# Side-chain swaps in a minibinder against a bacterial cytochrome c domain-containing protein

Target, a bacterial cytochrome c domain-containing protein: MRTLWMTVGLTATLAVLWCSGNALSADPKYSIKEVMKLAHTGKPALCAKAVQGKATPEEKKQLLELYEALAANKPPRGDAKDWKERTSALVEAAKALVANDPDAIAKYKKALNCAACHQEHKPN

Starting binder: QKKIILLIIFYKLYDQFKNAIDNNDEKAAYKLMQQLQDLAFELLDLDDDDYEIVDQAFRPIIDYWD

All structures and binding outcomes here are computed predictions, with no measured affinities behind them.

## Pro37, Tyr41 and Tyr44

The predicted verdict on proline in place of the binder's Gln37, with tyrosine in place of both Phe41 and Leu44, was greatly reduced binding. The mutant could not be placed reliably on the target. Gln37 had hydrogen-bonded to the target's backbone at Leu112 and Cys114, Phe41 had rested against the target's Val51, Lys109 and Leu112, and Leu44 against its Ala48 and Gln52. Proline cannot donate hydrogen bonds and may have distorted the binder's second helix, though the tyrosines could also have crowded the interface.

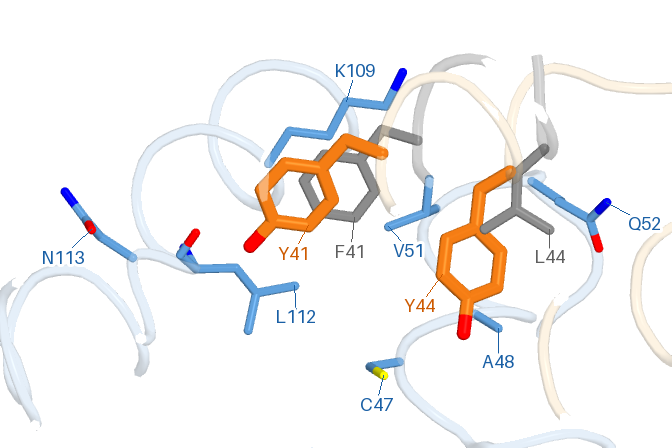
Tyrosine in place of Leu44 and Phe41, overlaid on the earlier pose near target Ala48, Val51 and Leu112, with old side chains gray, new ones orange and target residues blue. Dashes in these pictures mark polar contacts in a single prediction; the text counts only contacts that most of the models share.

## Thr45, Gly61 and Glu65

The mutant with threonine in place of Asp45, glycine in place of Ile61 and glutamate in place of Trp65 was a weaker predicted binder than the parent sequence. Its pose was uncertain. Asp45 had formed a salt bridge with the target's Lys109, and Ile61 had touched its His118. Trp65 had lain against the target's Ile32, Pro76, His118, His121, Lys122 and Pro123, a broad surface that a charged glutamate would probably cover poorly.

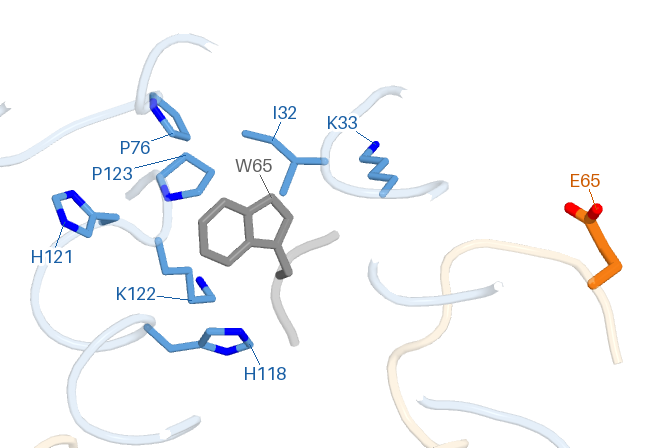
Glutamate in place of Trp65, overlaid on the earlier pose among target Ile32, Pro76, His118 and His121.

## Gln41

Next came glutamine in place of Phe41, which gave a looser predicted binder than the parent sequence. No dependable pose emerged. The lost ring had packed against the target's Val51, Lys109 and Leu112, suggesting that this largely nonpolar patch suited a hydrophobic side chain better than an amide.

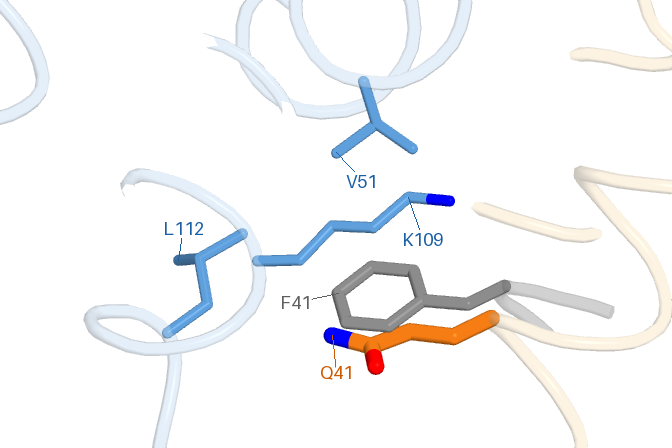
Glutamine in place of Phe41, with target Val51, Lys109 and Leu112.

## Arg33

With arginine in place of Met33, the binder was expected to hold the target less avidly. Methionine had sat against the target's Ala115, whose methyl group offers nothing to a positive charge. That mismatch was a plausible cause, although the new pose was too uncertain to confirm it.

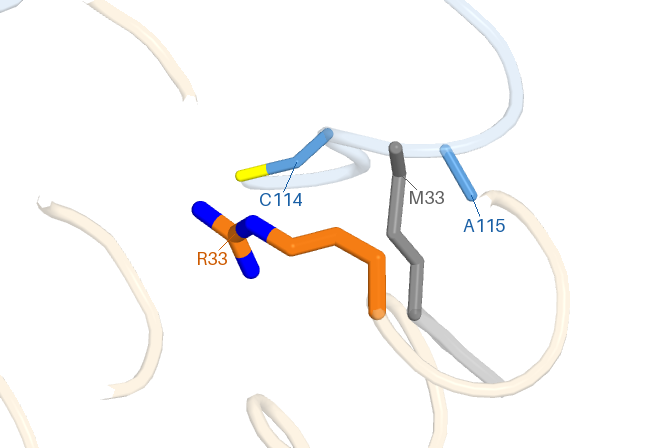
Arginine in place of Met33, with target Cys114 and Ala115.

## Tyr54

The computed verdict on tyrosine in place of Val54 was improved binding. From the binder's third helix, valine had reached only the target's Ala48, whereas tyrosine also covered Ala45 and Cys47. These small residues apparently left room for a ring. The binder's Phe41 gained contact with target Cys47 as Phe58 lost it, and the binder's Ile62 left target Thr41. This mutant became the parent sequence.

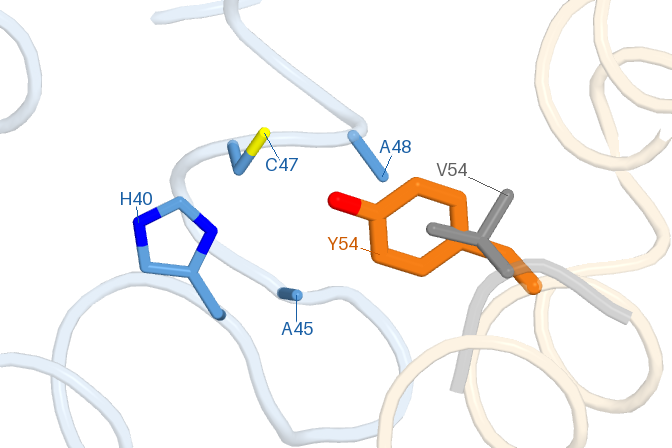
Tyrosine in place of Val54, with target His40, Ala45, Cys47 and Ala48.

## Leu62, Glu64 and Ile65

The mutant with leucine in place of Ile62, glutamate in place of Tyr64 and isoleucine in place of Trp65 was predicted to bind more weakly than the parent sequence. Position 62 traded the target's Met36 and His40 for its Thr41. Glu64 still touched the target's Lys122, but lost the backbone hydrogen bond to it. Ile65 met the target's Lys33 and Met36, abandoning the surface tryptophan had covered. That seemed the largest loss, though it was not tested alone.

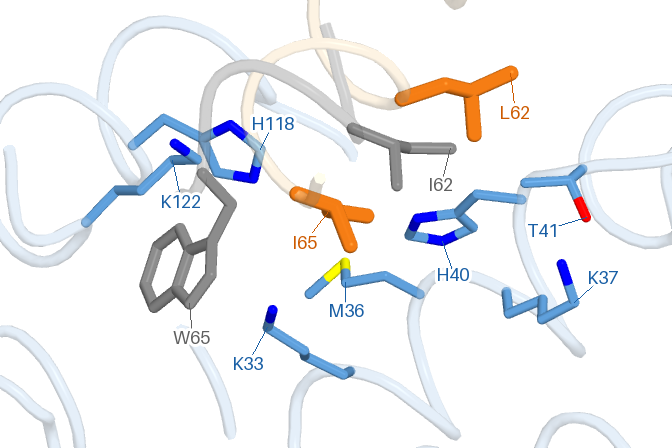
Isoleucine in place of Trp65 and leucine in place of Ile62, with target Lys33, Met36, Thr41 and His118.

## Pro34, His58 and Phe64

Proline in place of Gln34, histidine in place of Phe58 and phenylalanine in place of Tyr64 together gave a looser binder in the model. Positions 34 and 58 only grazed the target before and after, and Phe64 kept tyrosine's contacts with the target's Lys122. Elsewhere, the binder's Gln37 lost its hydrogen bond to target Cys114, and Met33 lost target His118. Proline may have disturbed the helix carrying both.

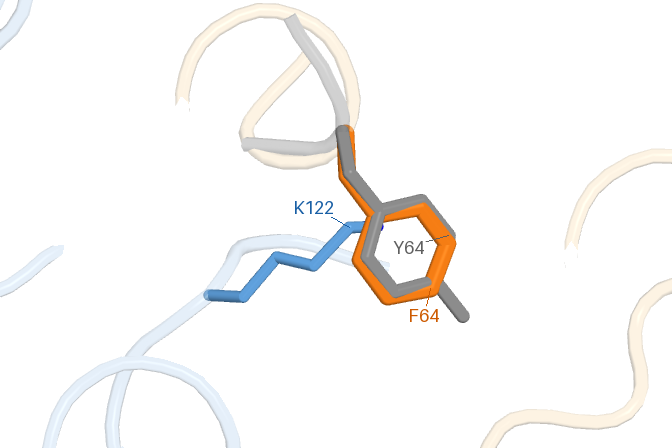
Phenylalanine in place of Tyr64, with target Lys122.

## Met18, Ala60 and Gln66

With methionine in place of Lys18, alanine in place of Pro60 and glutamine in place of Asp66, the binder was expected to hold the target more avidly. The contacts did not readily explain this. Positions 18 and 60 had no lasting contact with the target, and Gln66 gave up a salt bridge to the target's Lys33, merely brushing its Pro123. Alanine may have steadied the third helix, and the binder's Asp48 gained a backbone hydrogen bond to target Lys54. All three swaps entered the parent sequence.

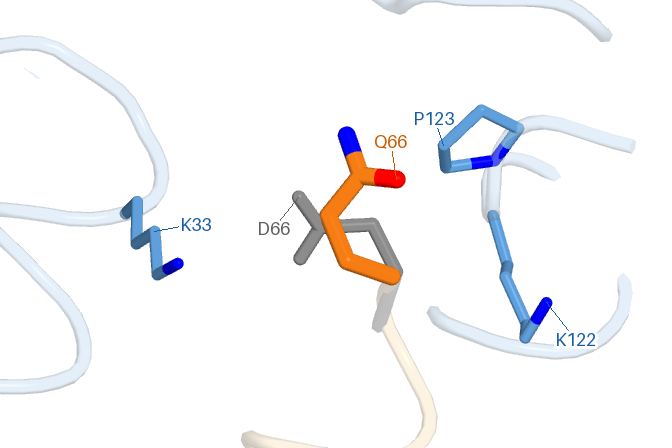
Glutamine in place of Asp66, with target Lys33, Lys122 and Pro123.

## Val54, Tyr55 and Phe65

The predicted verdict on valine in place of Tyr54, tyrosine in place of Asp55 and phenylalanine in place of Trp65 was sharply reduced binding. No trustworthy pose resulted. The mutant undid the earlier gain at 54, removed the aspartate that had hydrogen-bonded to the backbone of the target's Gly42, and shrank the ring at 65. Any of these could have contributed.

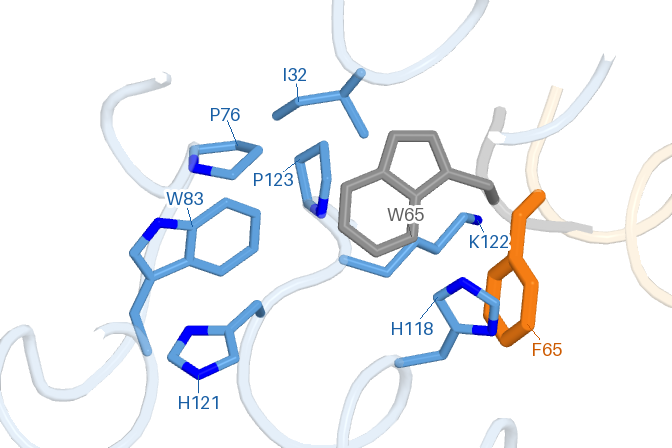
Phenylalanine in place of Trp65, with target Ile32, Pro76, His118 and Pro123.

## Glu30, Met41 and Leu58

The mutant with glutamate in place of Tyr30, methionine in place of Phe41 and leucine in place of Phe58 was a much weaker predicted binder than the parent sequence. Its position on the target was unresolved. Tyr30 had packed against the target's His118 and Gln119, Phe41 against its Cys47, Val51 and Leu112, and Phe58 against its His40. Losing three flat, rigid rings probably spoiled the fit, even though two replacements were hydrophobic.

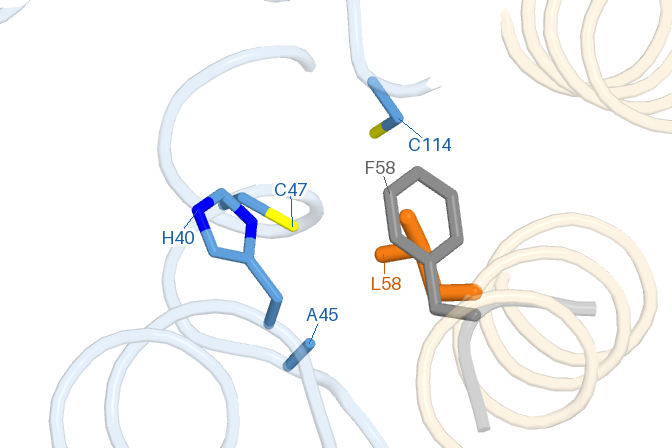
Leucine in place of Phe58, with target His40, Cys47 and Cys114.

## Glu55, Trp58 and Tyr65

Glutamate in place of Asp55, tryptophan in place of Phe58 and tyrosine in place of Trp65 produced a far looser modelled binder than the parent sequence. The binder shifted on the target. The longer Glu55 lost the hydrogen bond to the target's Gly42, and Trp58 moved from the target's His40 to its Cys47 and Leu112. Tyr65 reached the target's Cys114, His118 and Lys122, but no longer Ile32, Pro76, His121 or Pro123. Keeping each residue's chemical class did not preserve the fit.

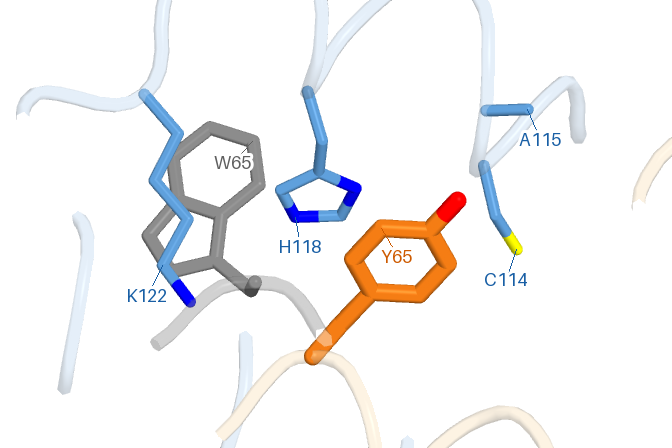
Tyrosine in place of Trp65, with the old binder overlaid on the new pose near target Cys114, His118 and Lys122.

## Asp52, Val62 and Asp66

With aspartate in place of Glu52, valine in place of Ile62 and aspartate in place of Gln66, the binder was expected to hold the target far more avidly. Asp52 kept the salt bridge to the target's Lys43, while Val62 retained the target's Met36 and added its Thr41. The restored Asp66 only skimmed the target's Lys33 and Pro123. Nearby, the binder's Trp65 gained target Met36, and Tyr64 moved its backbone hydrogen bond from target Lys122 to His118. The smaller valine may have let this end settle better, but no swap was isolated. All three were carried forward.

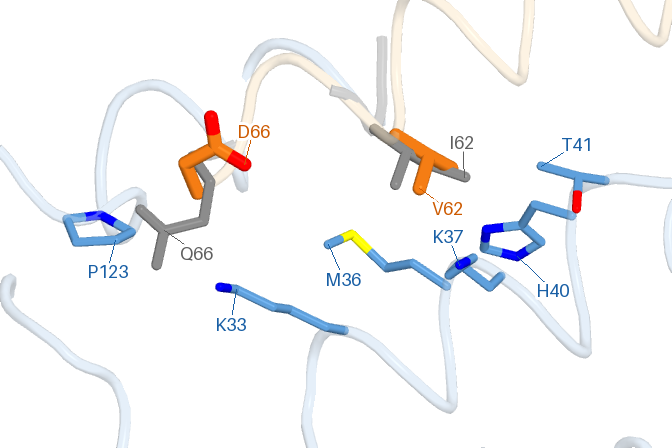
Valine in place of Ile62 and aspartate in place of Gln66, with target Lys33, Met36, Thr41 and Pro123.

## Gln51, Met62 and Tyr66

The computed verdict on glutamine in place of Tyr51, methionine in place of Val62 and tyrosine in place of Asp66 was greatly reduced binding. The mutant had no convincing pose. Tyr51 had spanned the target's Lys43, Pro44, Ala48 and Gln52, hydrogen-bonding to the last. Glutamine probably could not match that coverage, and the bulkier residues at 62 and 66 may have added to the cost.

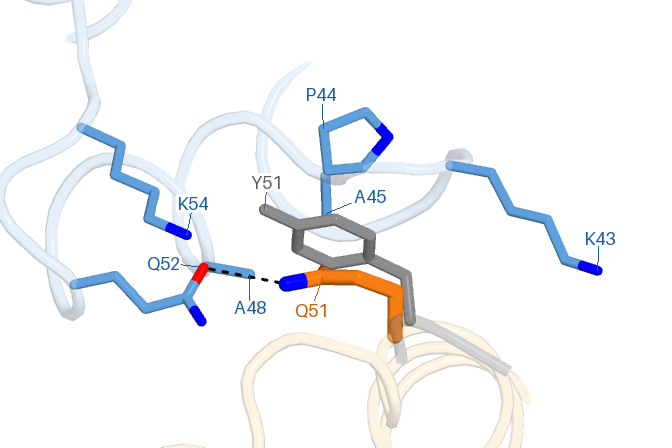
Glutamine in place of Tyr51, with target Lys43, Pro44, Ala48 and Gln52.

## Ser66

The mutant with serine in place of Asp66 was a weaker predicted binder than the parent sequence. Serine formed a hydrogen bond to the target's Lys33, which aspartate had hardly touched, so the contacts did not explain the decline. Negative charge near that lysine may have helped, but neutral glutamine here had been part of an earlier improvement.

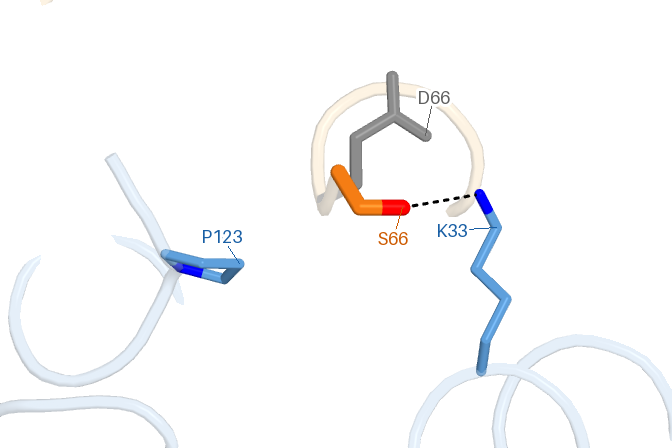
Serine in place of Asp66, with target Lys33 and Pro123.

## Ser55

Serine in place of Asp55, on its own, gave a much looser predicted binder than the parent sequence. It kept the hydrogen bond to the target's Gly42 and contact with its Lys43, but no longer packed against the glycine. Farther off, the binder's Asp48 lost its packing and backbone hydrogen bond with target Lys54. Since glutamate had also appeared in a weaker mutant, aspartate's combination of length and charge may have mattered.

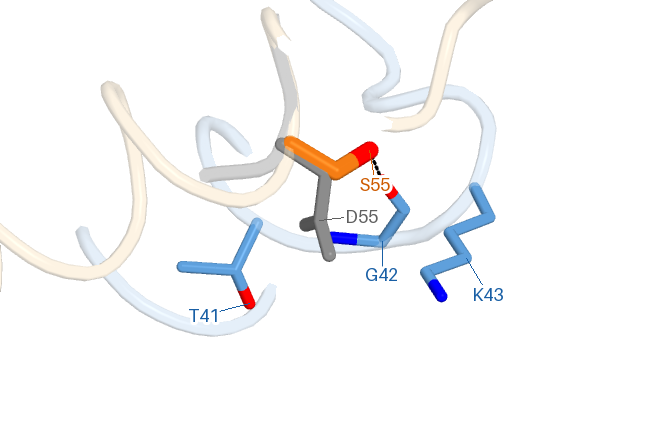
Serine in place of Asp55, with target Thr41, Gly42 and Lys43.

## Asp51

With aspartate in place of Tyr51, the binder was expected to hold the target far less avidly. Aspartate still touched the target's Lys43 and Pro44 but lost its Ala48 and Gln52. The binder's Asp48 also lost backbone hydrogen bonds to target Gln52 and Lys54. The ring's reach apparently both covered this surface and helped keep the neighbouring binder loop in place.

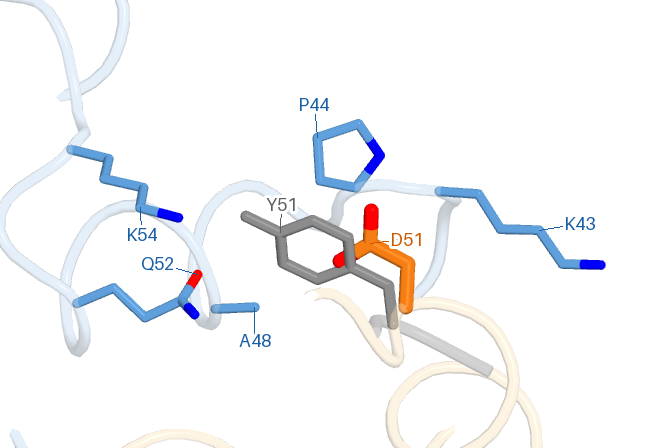
Aspartate in place of Tyr51, with target Lys43, Pro44, Ala48 and Gln52.

## The resulting design and what the target favored

The best design carried Met18, Asp52, Tyr54, Ala60 and Val62, with Asp66 restored. Its interface was confidently modelled, and its predicted binding was far better than the starting binder's.

Final binder: QKKIILLIIFYKLYDQFMNAIDNNDEKAAYKLMQQLQDLAFELLDLDDDDYDIYDQAFRAIVDYWD

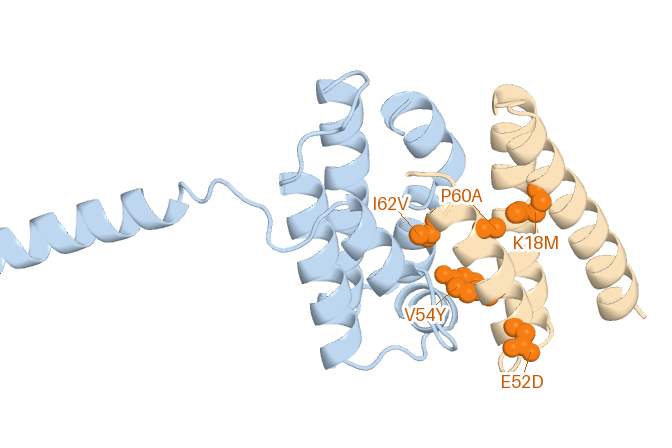
The final complex, with the target pale blue, the binder pale orange and side chains differing from the start as orange spheres.

The predictions favored aromatic rings at binder positions 41, 51 and 54, covering the target from Lys43 to Gln52 and across to Leu112. They also favored nonpolar Met33 against the target's Ala115 and Asp55 beside its Gly42 and Lys43. Single swaps supported each of these choices, as well as the less easily explained Asp66.

Evidence from combined swaps favored keeping the binder's Trp65 among target Ile32, Pro76 and His121, Gln37 bonded to the target's backbone, and the rings of Tyr30 and Phe58 against target His118 and His40. Compact Val62 fitted beside the target's Met36 and Thr41, while the binder's Asp48, Asp49 and Asp52 paired with target Lys54 and Lys43.

The predictions argued against polar or charged replacements for the binder's Met33, Phe41 and Tyr51, and against trimming Asp55 to serine. Every mutant that replaced Trp65 or put proline into the second helix also fared worse, although always alongside other swaps.